# An antibody Fv against ribosomal protein L30e

One loop glutamate stands out on the target, 50S ribosomal protein L30e from the DPANN group: three heavy-chain arginines of the starting antibody gather around it.

Target: MAKKVEIGKEVTEIKKAIEVGKIVIGTQRTLKSLKLGRLKKIFLANNCPQRTKDDIEYYSKIANVEVVNLEEPNEELGTICKKQFSISVLSIPKEE

Starting Fv: VH: QVQLQESGPGLVKPSQTLSLTCSFSGFPSPASELSFGWIRQPSGKGLEWLAYIRRDEKKFYNPSLKSRLTISKDTSKNQVSLKITSVTAADTAVYFCARRRFRAFAYWGQGTLVTVSS VL: DIQMTQSTSSLSASVGDRVTITCRASQRIDEILAWYQQKPGKAVKLLIYYAIMLQSGVPSRFSGSGSGTDYTLTISSLQQEDFATYFCQQGYTGSITFGQGTKLEIK

This is the structural model for those sequences.
């Protein structure tokens, strides 16, 4: 099934993860946590660079981690996360 | 300064195609990164969404009008266009273009009145 | 399609009043809701997005709340320039819909 979903529930999920401090921001931190098997779910901005998207998808398939392509571009994700920079990759770590 | 300006024919005869253009400027992002939509408002009535085009150029249309609508974006001209085929008097409205962000319409043009009349 | 209902079409209030405008969705929209202000002859202005987020440049007397199907726009101390028509809008699906509008008038 296509992972690019128009439905907005993922924005709510991201906001909740930020609120409780259980979010990993950025490509490098996400890749590191993904390779260590520490991630539950990964979100990609609509304009995430293709090389980054390919890397995330490769390791996510191996780790059986869900990857969601968001409607939102990296500029909007930065605003949603209340950061002064654009965010192409977000992830939620596994629960304790 | 963010600017959006609609341009349209003013008067259109029934059964013809209505063509609208929105010229935009002043956004900090390149045109290829921008999402826009079209909304209309018949006199004394509420707002009706018509279409939007995402930055990746995926297009979404109001289901009740979908077969009659075509949205497009020309990044070289900084324009967004809407066509509505087979117009009737029910298509008489003020037409707005708007910058789409956050699953909403963050900036709107002033609107252009289009009247469909014989 | 998701229907957005603003049950009150017109509401009278005085400067300084606390005003509440409500909006109901026909199904859950997970807080993907926006509020707009429209004055005659003027461009429509976005006030609130994602149900609670204040758009840049909008006075802090405006706030949004709600979840699930029920959402509220609150103006904490009404100013003369706030008399306008207010619309809600869902962006939860790719088929965007607006409420019918609530006109806020001088009492």
């Amino acid at each position: 099934m296509a992972k690019k979903v128009e439905i907005g529930k993922e924005v709510t999920e991201i906001k909740k993860a930020i609120e409780v401090g259980k979010i990993v921001i950025g490509t490098q931190r996400t890749l590191k946590s993904l390779k260590l098997g520490r991630l539950k779910k990964i979100f990609l901005a609509n304009n995430c660079p293709q090389r980054t998207k390919d890397d995330i998808e490769y390791y996510s398939k191996i780790a059986n981690v869900e990857v969601v392509n968001l409607e939102e571009p990296n500029e909007e994700l930065g605003t949603i996360c209340k950061k002064q920079f654009s965010i192409s990759v977000l992830s939620i770590p596994k629960e304790e | 300064q963010v600017q959006l300006q609609e341009s349209g024919p003013g008067l259109v005869k029934p059964s013809q195609t209505l063509s609208l253009t929105c010229s935009f400027s002043g956004f900090p992002s390149p045109a290829s990164e921008l999402s826009f939509g079209w909304i209309r408002q018949p006199s004394g009535k509420g707002l009706e969404w018509l279409a939007y085009i995402r930055r990746d150029e995926k297009k979404f249309y109001n289901p009740s009008l979908k077969s009659r609508l075509t949205i497009s974006k020309d990044t070289s001209k900084n324009q967004v266009s809407l066509k509505i085929t087979s117009v009737t008097a029910a298509d008489t409205a003020v037409y707005f273009c708007a910058r789409r962000r956050f699953r909403a319409f963050a900036y709107w043009g002033q609107g252009t009145l289009v009247t469909v009349s014989s | 399609d998701i229907q957005m209902t603003q049950s009150t079409s017109s509401l009278s209030a005085s400067v300084g009043d606390r005003v509440t405008i409500t909006c109901r969705a026909s199904q859950r929209i997970d807080e993907i809701l926006a509020w707009y202000q429209q004055k005659p002859g003027k461009a429509v202005k976005l006030l609130i997005y994602y149900a609670i987020m204040l758009q840049s440049g909008v006075p802090s007397r405006f706030s949004g709340s709600g979840s699930g199907t029920d959402y509220t726009l609150t103006i904490s101390s009404l100013q003369q320039e706030d008399f306008a028509t207010y619309f809600c809008q869902q962006g939860y699906t790719g088929s965007i819909t607006f409420g019918q509008g609530t006109k806020l008038e001088i009492k």

That glutamate is Glu71. Numbering runs sequentially along each chain, and heavy-chain and light-chain residues belong to the binder. All structures and binding changes here are computed, not measured. Each trial modifies the incumbent, the best design so far, and is compared with it.

## Around CDR-L2

Q: Is the light-chain Ile52Asp variant a stronger or weaker binder than the incumbent?

A: Stronger, by prediction, and it becomes the incumbent. Isoleucine has no steady partner, whereas aspartate forms a salt bridge with target Lys15, against which light-chain Met53 now rests. These gains plausibly outweigh repulsion from nearby target Glu19.

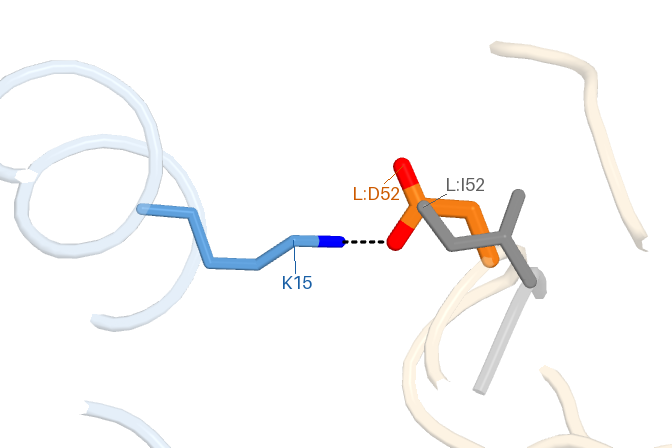
Light-chain Ile52Asp beside target Lys15, with the old side chain gray, the new one orange and target residues blue. In every panel, a dashed line is a polar contact in that particular model; only those that persist from model to model count as bonds in the text.

Q: What would you expect from light-chain Tyr49Ala?

A: Expect roughly unchanged binding; the incumbent stays. This framework tyrosine only grazes target Thr79, and alanine makes no lasting contact, so the ring seems dispensable.

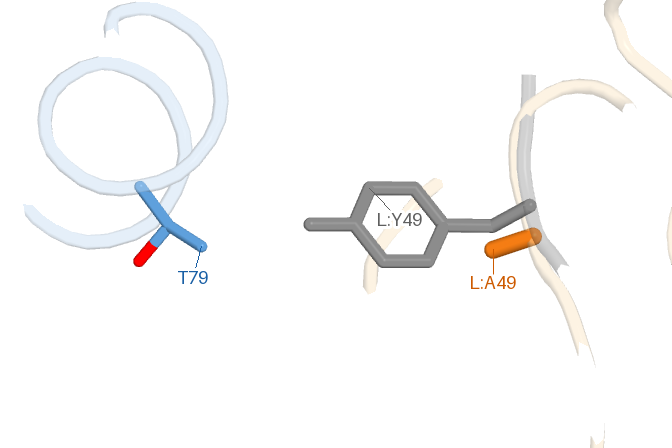
Light-chain Tyr49Ala with target Thr79.

Q: If the incumbent acquires heavy-chain Arg101Met + light-chain Tyr50Ala, which way does binding move?

A: Downward, in the model, so neither is kept. In CDR-H3, methionine trades a salt bridge to target Glu75 and a hydrogen bond to Thr79 for packing against Glu76. Alanine retains a backbone hydrogen bond to target Lys15 but loses tyrosine's packing against Val11 and Ile80 and its hydrogen bond to Glu72. Either mutation could be responsible.

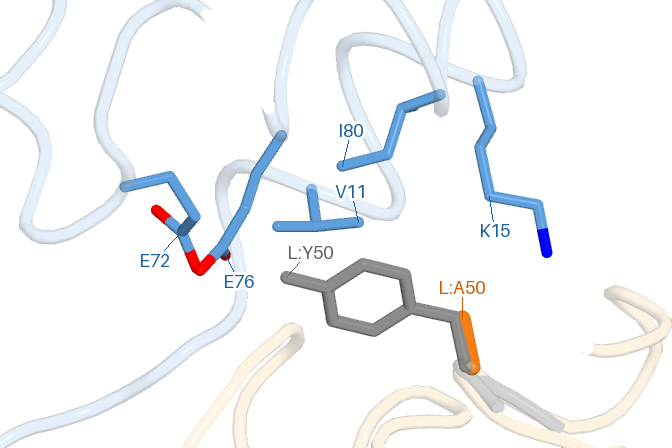
Light-chain Tyr50Ala with target Val11, Lys15, Glu72, Glu76 and Ile80.

## CDR-L1 and the third loops

Q: In which direction does light-chain Asp30Asn + Tyr92Gly shift affinity?

A: Upward; predicted affinity rises, and both carry forward. Asparagine keeps the backbone hydrogen bond to target Thr12, adds a hydrogen bond to the Ile7 backbone, and lies against Ile7, Gly8 and Lys9. Unlike aspartate, its side chain can donate hydrogen bonds, which may suit this loop. The tyrosine only skims target residues 5 to 9, and glycine just brushes Ile7. Elsewhere, heavy-chain Arg103 gains a salt bridge to target Glu10. Neither mutation can be credited alone.

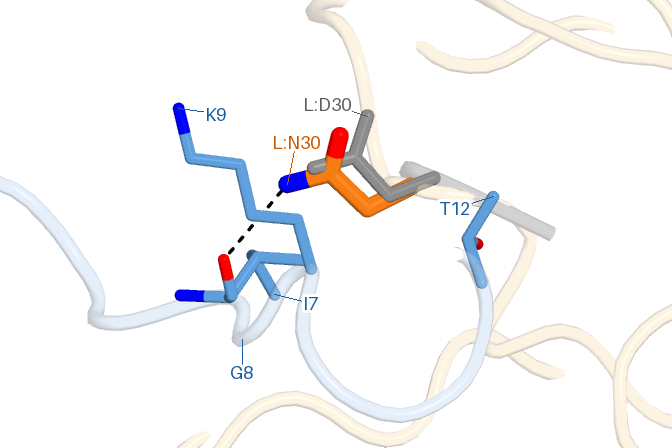
Light-chain Asp30Asn with target Ile7, Gly8, Lys9 and Thr12.

Q: Would you keep or drop heavy-chain Phe102Tyr?

A: Drop it; modelled binding suffers. Both rings pack against target Glu76 and Thr79, with a backbone hydrogen bond to Glu76. Tyrosine adds a hydrogen bond to Thr79, while light-chain Asn30 loses its packing against target Lys9. The contacts do not clearly explain the decline.

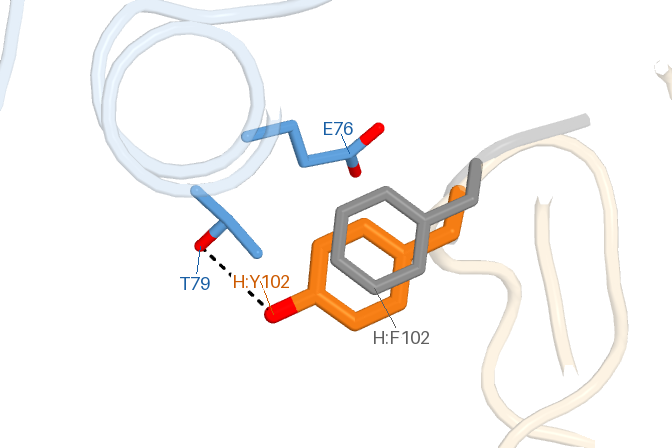
Heavy-chain Phe102Tyr with target Glu76 and Thr79.

Q: Does light-chain Gly92Ala improve on the incumbent?

A: Yes, predicted binding improves, and alanine is kept. It lightly touches target Gly8 as well as Ile7. Farther off, heavy-chain Glu33, Arg54 and Arg55 gain contacts with target Asn47, Glu71 and Asn46, respectively. Being less flexible than glycine, alanine may steady CDR-L3.

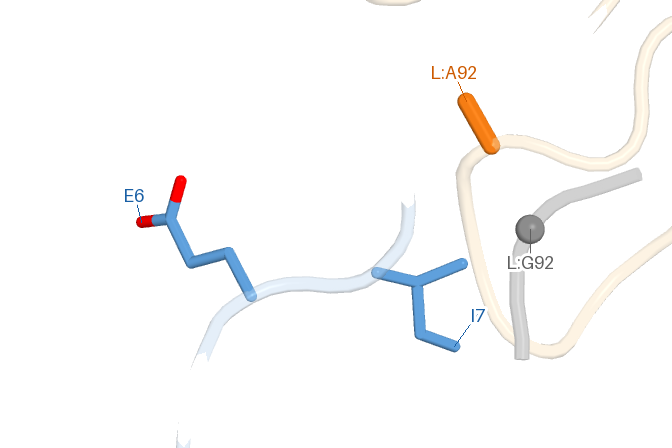
Light-chain Gly92Ala with target Glu6 and Ile7.

## The heavy-chain loops and the acidic patch

Q: Does heavy-chain Arg100Trp make a stronger or weaker binder?

A: A far weaker one, as modelled, and it is discarded. The salt bridge to target Glu71 becomes a neutral hydrogen bond, and heavy-chain Glu33, Arg54 and Arg55 each lose a contact. Lost charge and added bulk may both contribute.

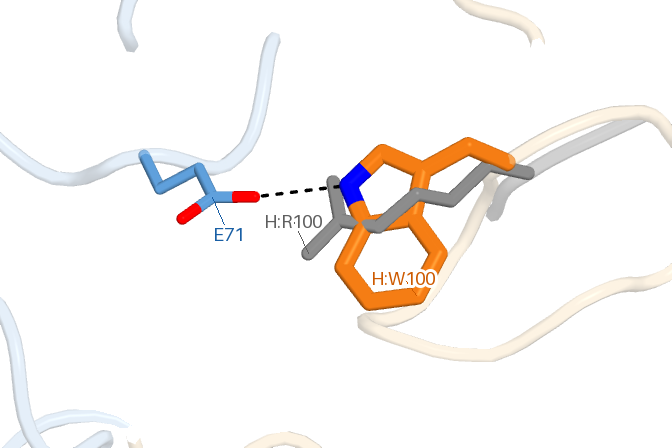
Heavy-chain Arg100Trp with target Glu71.

Q: What would you expect from heavy-chain Arg54Gln + light-chain Asp52Asn?

A: Expect about the same binding, leaving the incumbent in place. Glutamine hardly reaches target Glu71, where arginine packs. Asparagine replaces the salt bridge to target Lys15 with a hydrogen bond, suggesting that a neutral polar partner may suffice, though the pairing hides individual effects.

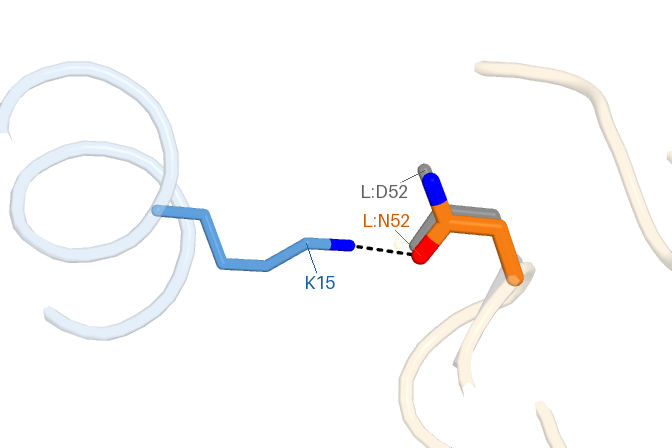
Light-chain Asp52Asn with target Lys15.

Q: With heavy-chain Arg101Tyr + Arg103Leu, which way would binding move?

A: Steeply downward, by prediction, so both are rejected. Heavy-chain Arg101 normally pairs with target Glu75, and heavy-chain Arg103 with target Glu10, Glu71 and Glu72. The variant cannot be placed reliably, so its contacts are unknown. Removing two positive charges opposite an acidic surface is a likely cause.

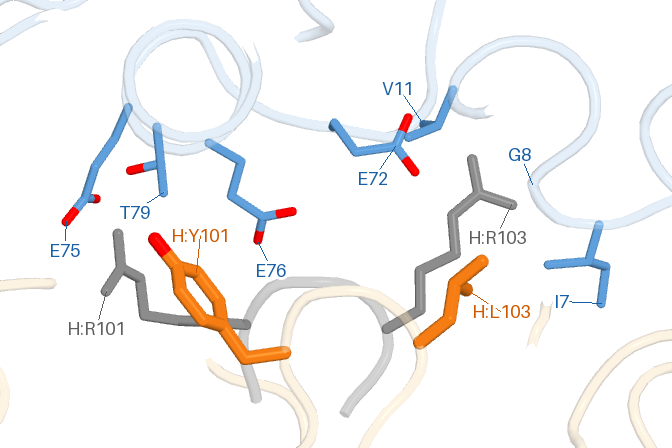
Heavy-chain Arg101Tyr + Arg103Leu with target residues including Glu72, Glu75 and Glu76.

Q: In which direction does heavy-chain Phe102Leu shift affinity?

A: Neither; computed affinity is about level, and phenylalanine stays. Leucine preserves the backbone hydrogen bond to target Glu76 and the packing against Glu76 and Thr79, and also reaches Ile80. A nonpolar side chain apparently serves here without being aromatic.

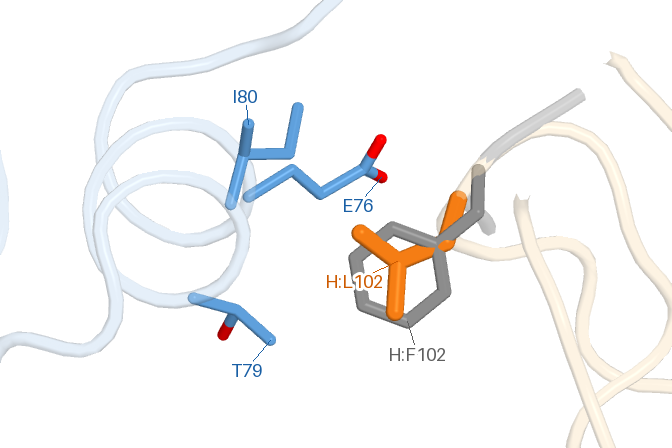
Heavy-chain Phe102Leu with target Glu76, Thr79 and Ile80.

Q: Would you keep or drop heavy-chain Arg55Lys?

A: Drop it; predicted binding suffers badly. This CDR-H2 arginine hydrogen-bonds to target Asn46 and packs against Asn46 and Asn47, whereas lysine only skims these and Pro73. Heavy-chain Glu33 and Arg54 and light-chain Ile32 also lose contacts. Charge is conserved, so arginine's reach and flat guanidinium group probably matter.

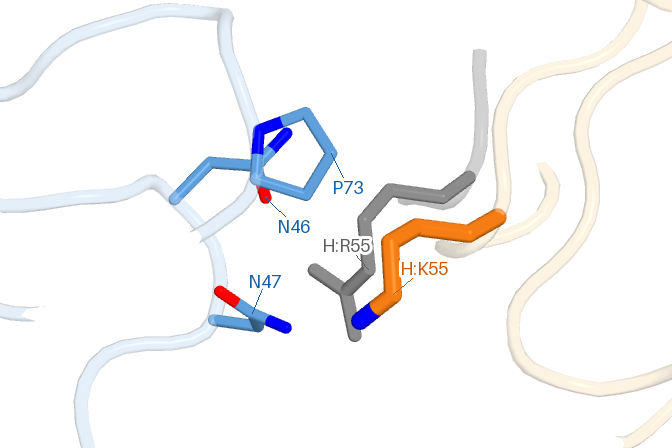
Heavy-chain Arg55Lys with target Asn46, Asn47 and Pro73.

Q: Does heavy-chain Arg100Glu improve on the incumbent?

A: No, modelled binding declines sharply, and arginine stays. An acid replaces a salt-bridge partner of target Glu71, and no dependable binding arrangement emerges. Together with the tryptophan result, this suggests a need for positive charge here.

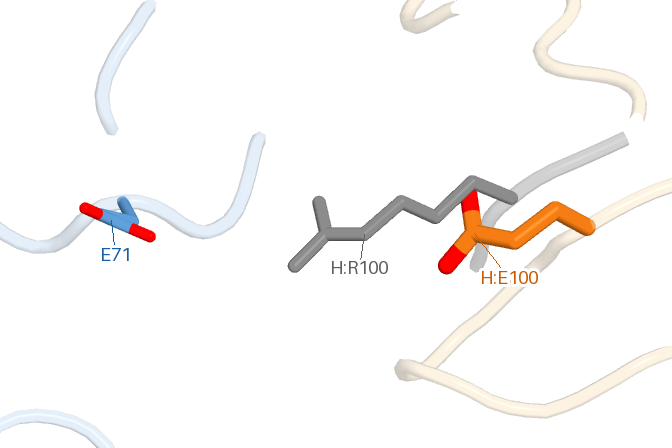
Heavy-chain Arg100Glu with target Glu71.

## Across the light-chain loops

Q: Does light-chain Met53Val make a stronger or weaker binder?

A: A weaker one, by prediction, so it is set aside. Methionine extends from CDR-L2 to pack against target Lys15 and Ile80, while valine only grazes Lys15. The branched side chain seems too short.

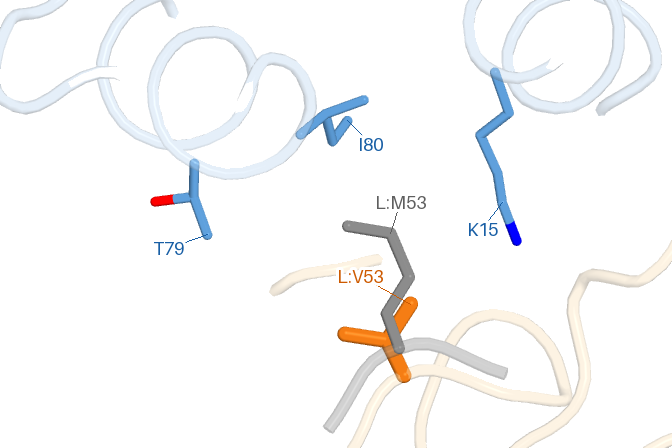
Light-chain Met53Val with target Lys15, Thr79 and Ile80.

Q: What would you expect from light-chain Thr93Ile?

A: Expect stronger binding; this becomes the incumbent. Threonine in CDR-L3 merely brushes target Ile7, whereas isoleucine packs against Glu71. Heavy-chain Arg54 switches from packing to a salt bridge with that glutamate, and light-chain Ile2 meets target Val5 and Ile7. The larger nonpolar side chain may favor a shifted fit that outweighs lost heavy-chain hydrogen bonds to target Asn46 and Asn47.

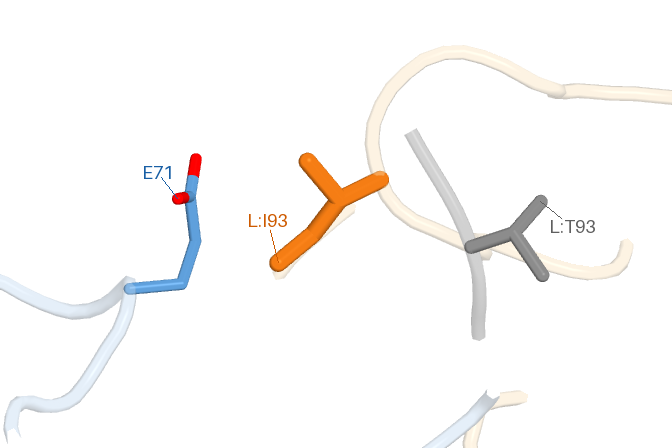
Light-chain Thr93Ile with target Glu71, the old binder overlaid on the new pose.

Q: If the incumbent acquires light-chain Arg28Leu, which way does binding move?

A: Downward, in the model, so arginine stays. Either residue makes only glancing contact from CDR-L1 with target Ile7. The effect may be indirect: despite some gains elsewhere, heavy-chain Arg103 loses its salt bridge to target Glu10, and light-chain Gln27 loses its hydrogen bond to the target Val5 backbone.

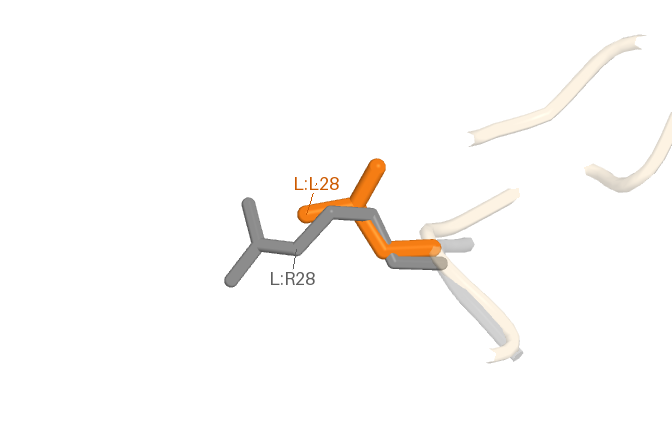
Light-chain Arg28Leu, with no target residue close enough to draw.

## The whole interface

The best design carries light-chain Asp30Asn + Ile52Asp + Tyr92Ala + Thr93Ile. It is predicted to bind far better than the start, with a confidently modelled interface.

Final Fv: VH: QVQLQESGPGLVKPSQTLSLTCSFSGFPSPASELSFGWIRQPSGKGLEWLAYIRRDEKKFYNPSLKSRLTISKDTSKNQVSLKITSVTAADTAVYFCARRRFRAFAYWGQGTLVTVSS VL: DIQMTQSTSSLSASVGDRVTITCRASQRINEILAWYQQKPGKAVKLLIYYADMLQSGVPSRFSGSGSGTDYTLTISSLQQEDFATYFCQQGAIGSITFGQGTKLEIK

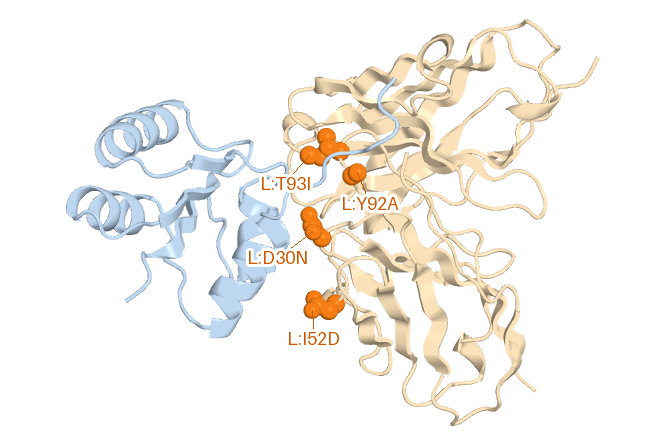
The final complex, with the target pale blue, the binder pale orange and side chains that differ from the start as orange spheres.

The predictions favor arginines at heavy-chain 100, 101 and 103, facing target Glu10, Glu71, Glu72 and Glu75, and at heavy-chain 55 beside target Asn47. Heavy-chain 102 suits phenylalanine or leucine.

On the light chain, they favor a polar partner for target Lys15 at 52, methionine at 53, alanine at 92 and isoleucine at 93. Light-chain Asn30 and Tyr50 make extensive contacts, though each is tested only in a pair.

They disfavor stripping positive charge from CDR-H3, lysine at heavy-chain 55, tyrosine at heavy-chain 102, valine at light-chain 53 and leucine at light-chain 28.